The target is a pyruvate formate lyase family protein from Gammaproteobacteria.

Target sequence: VDYGKVLKIGFRGIINEVSRALESLDRTEPGYIKKEQFYNAVLISYNAAIRFAHRYAEEASRLAQQESNPTRKRELEQIAQNCTSVPEYGATTFWEACQTFWFIQSMLQIESSGHSISPGRFDQYMYPYLESDKSISREFAQELVDCCWI

Starting binder sequence: SSDDFFYSDLIFDASMGAQFYVLAEFAENGDEEEVRKKLKKIYDALKNAAEEVDDPEEKEQLEEVIDYLESLLN

The two are predicted to dock like this:
């Protein structure tokens, strides 16, 4: 899985690339039908992944409305806000980047959830977002990493 | 080339997407017939792609997802 690509352009970016490839597909070339079927399967799959993230955002919002602890309520509201944007679009904050990583890692049934990424590789993916996100404290950034497990 | 891009870059993305599709649509009270029809399209596309994948490790991983989808369709 290309985590860097999803972090940068999101599932919507991949959908756009595949759609453009589908529109430019040479209909006279052998194998056209198989390529078309494959591109359509990717489109169906990633549109469903986006819907899943939006439903997760809706659930986080509902939980936030019921939450009596003000710190936990604010966390749930931020999660809902994040999942409205990622992984459909690229991540722009460290928390959004963690959220994207969580969606990919927790949903992969074929790859082990931590064994396919070394700690150094995770740091390389995430460090630019930590460095550029001046709104997050180092302590809170560490807390997010611990919650998402890496 | 862009053609090479699609098979090598999208095999695991399509596998991941298929799993998302199952989770997103199977758990929702939607039109079961329509969900199964779209799942069949994904399944058929992955089977075709598996015949063209050369890397044995990638092929095995793809076949595991295909087997999972087959169990849901039958």

All structures and outcomes here are computed, and none has been checked by experiment.

## Glu28 to Ser

Binder Glu28, in the first helix, forms a salt bridge with target Arg55. Its substitution by serine is computed to be unfavorable. The variant has no reliably modelled placement, perhaps because a short, neutral side chain cannot maintain the charge pair.

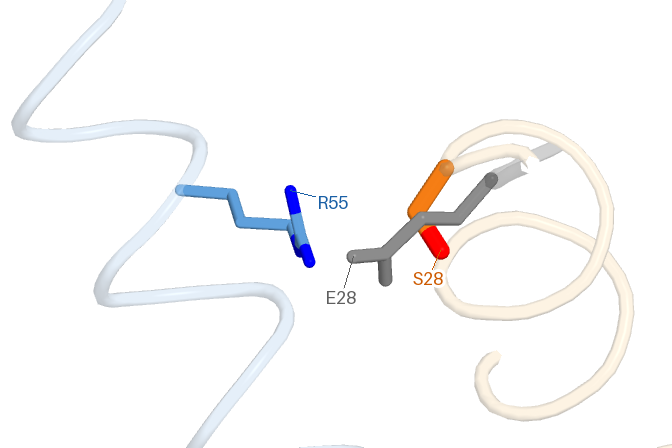
Binder Glu28 to Ser near target Arg55, with the old side chain gray, the new one orange and target residues blue. In every panel, a dashed line is a polar contact in that particular model; some don't hold up in repeat predictions, and the text doesn't count them.

## Ala49 to Gly

In the binder's second helix, Ala49 rests against target Phe38. Glycine here is predicted to destabilize the complex, and the binding geometry becomes uncertain. Losing the methyl group probably removes a nonpolar contact and loosens the helix.

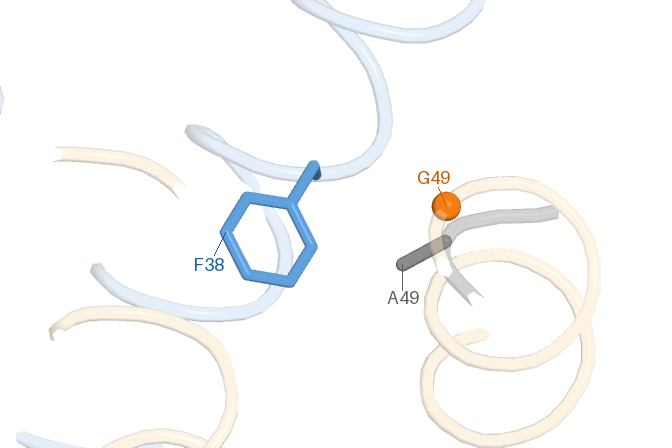
Ala49 to Gly beside target Phe38.

## Leu10 to Val

Leu10, in the binder's first helix, touches target Val18 and Phe38. The change to valine is computed to be unfavorable. No dependable arrangement emerges; valine, shorter and less suited to helices, may fail to reach across this hydrophobic patch.

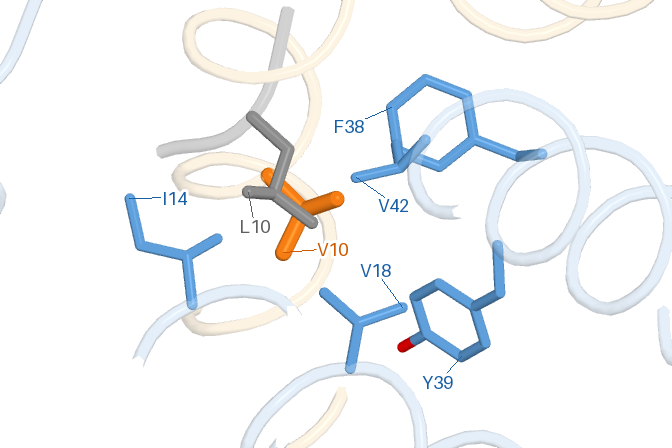
Leu10 to Val among target Ile14, Val18, Phe38, Tyr39 and Val42.

## Gln19 to Leu and Ala24 to Ser

Binder Gln19 grazes target residues Met107 to Ile110, while Ala24 lies against target Ala48 and Phe52 and hydrogen-bonds through its backbone to Arg55. Together, leucine at 19 and serine at 24 are predicted to destabilize the complex severely. The placement is unresolved, and this variant cannot separate their effects.

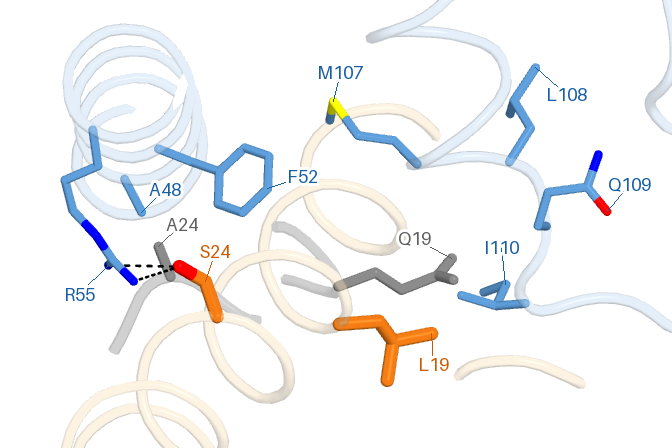
Gln19 to Leu and Ala24 to Ser, with target Ala48, Phe52, Arg55 and Met107 to Ile110.

## Asp13 to His and Phe20 to Leu

Binder Asp13 contacts target Tyr46, including a backbone hydrogen bond, and Phe20 meets target Phe11, Ala49 and Met107. Histidine at 13 with leucine at 20 is computed to be highly favorable, and this variant becomes the incumbent.

His13 lies against Tyr46 and hydrogen-bonds to both it and target Asp2, while Leu20 keeps the phenylalanine's partners. Binder Gly17 gains a backbone hydrogen bond to target Ser45, and Glu25 replaces Glu28 as the partner of Arg55. Binder Tyr7 and Met16 lose target Lys35 and Val1, respectively. Removing a negative charge near Asp2 may help, as may a smaller side chain at 20, but neither is tested alone.

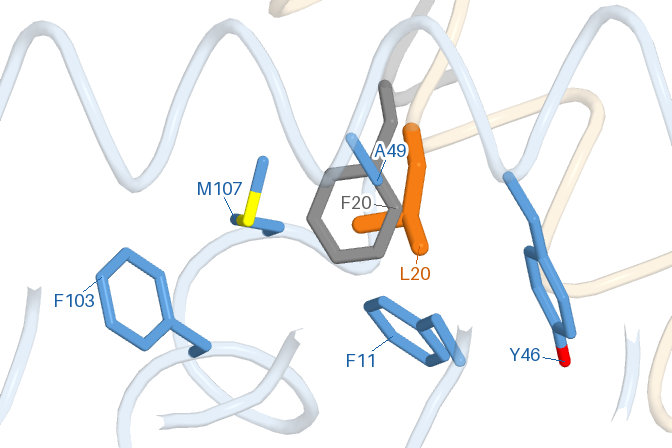
Phe20 to Leu among target Phe11, Tyr46, Ala49, Phe103 and Met107.

## Ala49 to Val

The incumbent's Ala49 sits against target Phe38. Valine in its place is predicted to destabilize the complex. It still touches the ring, but binder Ile11 no longer does. Taken with the glycine result, this suggests that alanine supplies contact and helix stability without crowding.

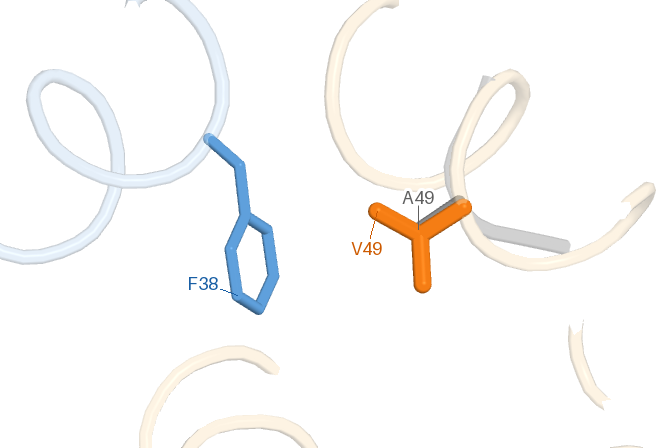
Ala49 to Val beside target Phe38.

## Tyr7 to Met

Tyr7, in a binder loop, now contacts target Phe38. Exchanging it for methionine is computed to be unfavorable. Met7 retains that contact, but binder Leu10 loses target Val18, so the rigid ring may help position its neighbors.

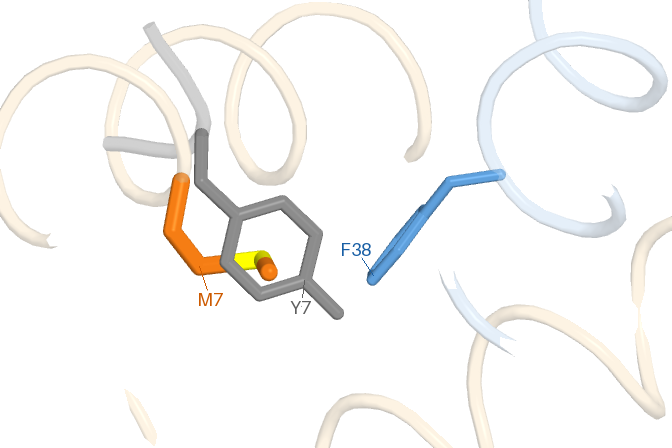
Tyr7 to Met beside target Phe38.

## Tyr21 to Phe and Glu52 to Asp

Binder Tyr21 covers target Ile44, Ser45 and Ala48, and Glu52 pairs with target Lys34. Substituting phenylalanine and aspartate, respectively, is predicted to destabilize the complex. Both keep their partners, and binder Glu25 gains contact with Ala48. However, binder Phe6, Leu10 and Ile11 lose target Ala21, Val18 and Phe38, respectively. The binder may shift, though neither substitution can be singled out.

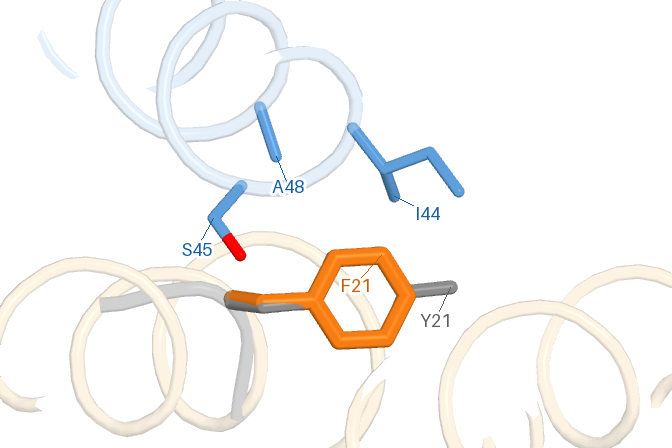
Tyr21 to Phe against target Ile44, Ser45 and Ala48.

## Gln19 to Lys

In the incumbent, Gln19 touches target Ile110. Lysine here is predicted to stabilize the complex and is carried forward. Lys19 contacts target Leu108 instead. Its long aliphatic stem plausibly covers the leucine while its charged tip stays in water.

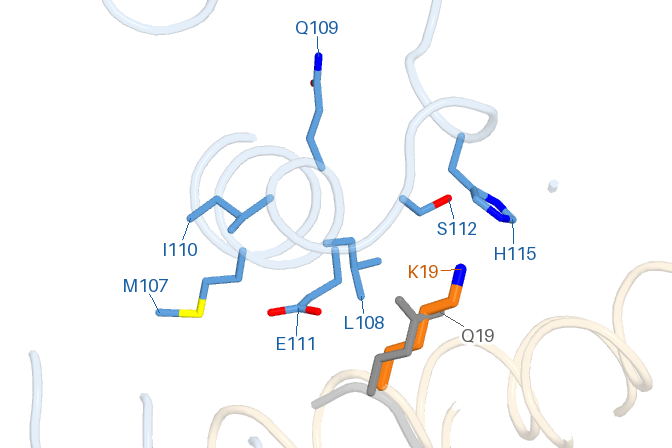
Gln19 to Lys near target Met107 to Ser112 and His115.

## Ile11 to Ala

Binder Ile11, in the first helix, only brushes target Phe38. Truncation to alanine is computed to be strongly unfavorable, leaving the binder without a well-defined position. So marginal a contact does not explain the effect; isoleucine may instead support the binder's own fold.

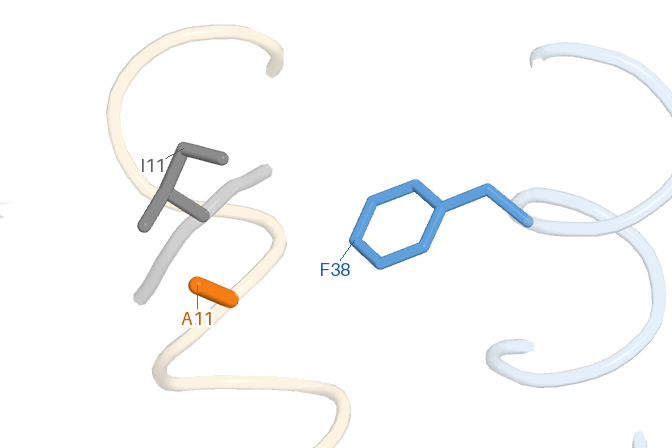
Ile11 to Ala near target Phe38.

## Ile11 to Ala and Ala27 to Leu

This variant combines alanine at binder Ile11, on the edge of target Phe38, with leucine at Ala27, which has no consistent target partner. The prediction is a heavily destabilized complex. Placement is again uncertain. Ala11 alone has a similar effect, so Leu27 offers no evident rescue, and its own contribution is unknown.

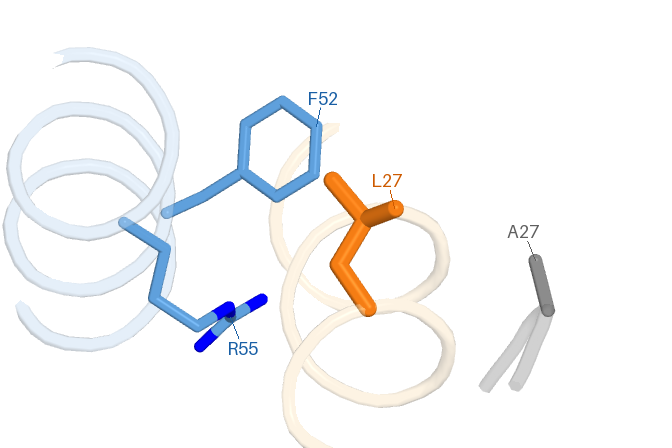
Ala27 to Leu near target Phe52 and Arg55, with the variant superimposed on the earlier design's pose.

## Glu25 to Lys and Glu64 to Asp

Binder Glu25 forms salt bridges with target Arg51 and Arg55, whereas Glu64, in the third helix, lightly contacts target His115. Lysine at 25 with aspartate at 64 is computed to be very unfavorable. No trustworthy geometry results. Repulsion between lysine and the arginines is a likely cause, although Asp64 may contribute.

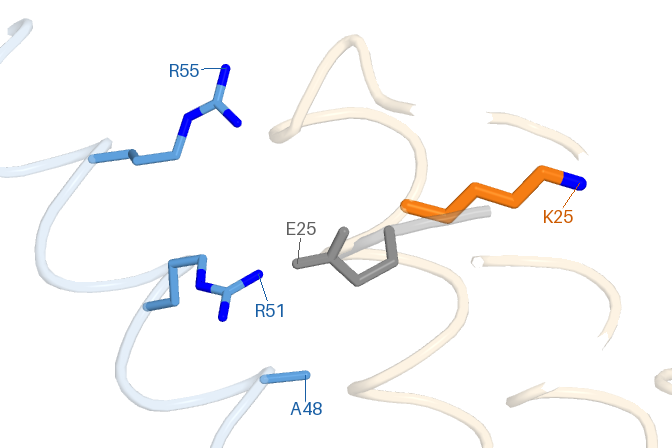
Glu25 to Lys facing target Ala48, Arg51 and Arg55.

## Lys19 to Leu

The incumbent's Lys19 lies against target Leu108. Leucine is predicted to destabilize the complex greatly, and the binder's position becomes unclear. Both variants carrying Leu19 thus fare poorly, suggesting that this site prefers a flexible, polar-tipped side chain to a branched hydrophobic one.

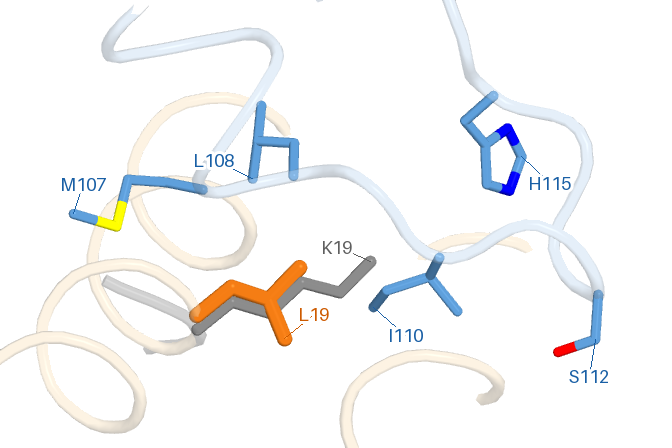
Lys19 to Leu near target Met107, Leu108, Ile110, Ser112 and His115.

## Glu25 to Asp

Binder Glu25, paired with target Arg51 and Arg55, is shortened to aspartate. This is computed to be strongly unfavorable, with no reliable arrangement of the chains. Since the charge is preserved, glutamate's reach or greater helix propensity probably matters too.

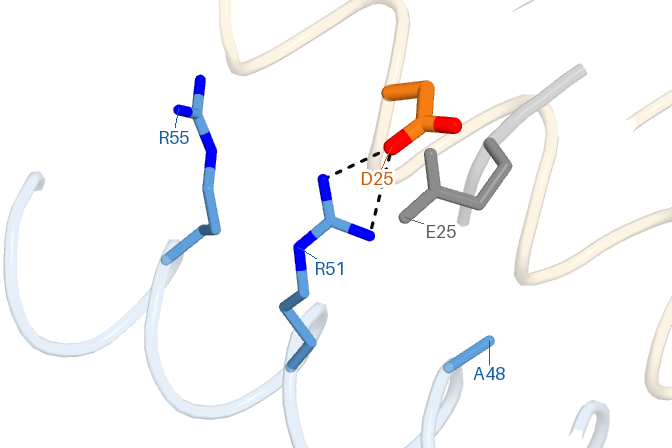
Glu25 to Asp facing target Ala48, Arg51 and Arg55.

## Phe12 to Asn

Phe12, in the binder's first helix, spans target Val1, Asp2 and Tyr3. With asparagine, the complex is predicted to be destabilized. Asn12 reaches only Val1, and binder Met16 gains Val1 but loses target Phe11. A small polar amide apparently cannot cover the surface that the ring does.

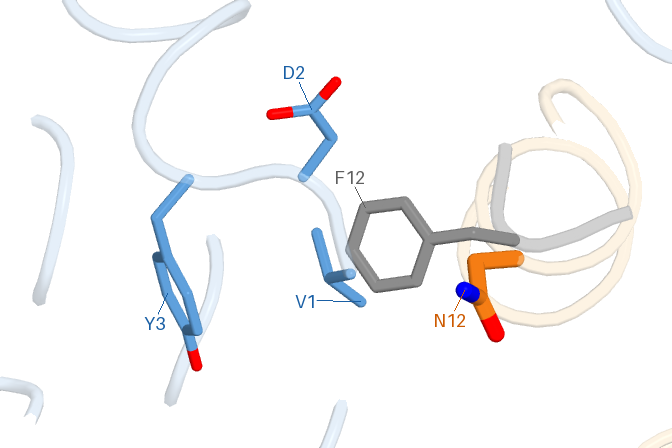
Phe12 to Asn beside target Val1, Asp2 and Tyr3.

## Asp3 to Ser, Leu23 to Pro and Lys38 to Asp

Binder Asp3, in a loop, forms a salt bridge with target Lys35; Leu23, in the first helix, touches target Met107; and Lys38, in the second, touches target Ile44. Serine, proline and aspartate at these respective positions are together computed to be favorable, giving a new incumbent.

Ser3 has no persistent partner, while Pro23 and Asp38 keep the old contacts. Binder Phe6 loses target Tyr39, and Met16 loses target Phe11. These contacts do not account for the gain, and no single substitution can be credited, particularly as proline usually strains a helix.

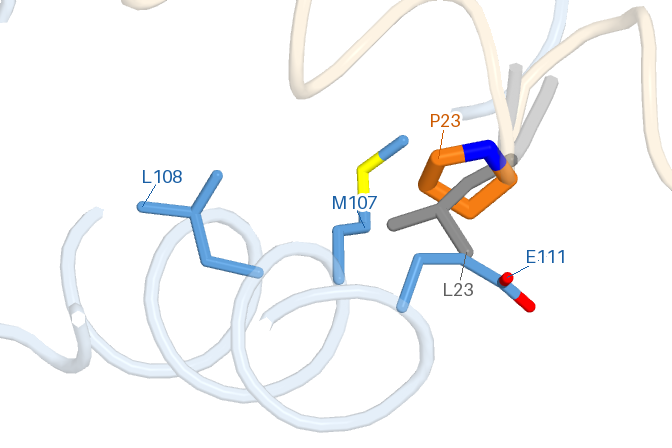
Leu23 to Pro near target Met107, Leu108 and Glu111.

## The final design and the target's preferences

This last incumbent is the best design overall, carrying Ser3, His13, Lys19, Leu20, Pro23 and Asp38. Its interface is confidently modelled and computed to be far more favorable than the starting one.

Final binder sequence: SSSDFFYSDLIFHASMGAKLYVPAEFAENGDEEEVRKDLKKIYDALKNAAEEVDDPEEKEQLEEVIDYLESLLN

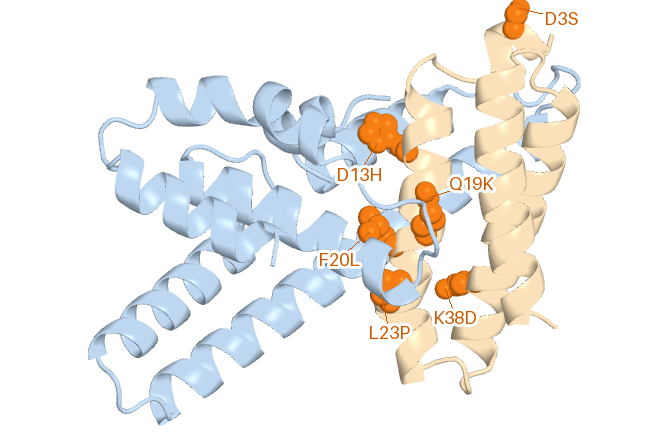
The final complex, with the target pale blue, the binder pale orange and side chains that differ from the start as orange spheres.

The predictions favor nonpolar coverage of target Phe38, supplied in the final model by binder Phe5, Phe6, Leu10, Ala14 and Ala49. Size appears to matter, with leucine preferred at 10 and alanine at 49. Tyr7 and Ile11 are also worth retaining, although neither is among the final model's main contacts.

Further along the binder's first helix, the predictions favor an aromatic ring at 12 against the target's N-terminus and lysine at 19 against Leu108. His13 at target Tyr46 and Leu20 among target Phe11, Ala49, Met107 and Leu108 are favored as a pair. Binder Tyr21 and Ile42 cover target Ile44.

The target's basic residues call for acidic partners, notably a full-length glutamate at binder position 25 for Arg51. Binder Glu51 and Glu52 likewise pair with target Lys34, and Asp9 with target Lys5. The predictions argue against shortening Glu25 or reversing its charge, placing leucine at 19, and trimming the hydrophobic side chains at 10, 11 and 12.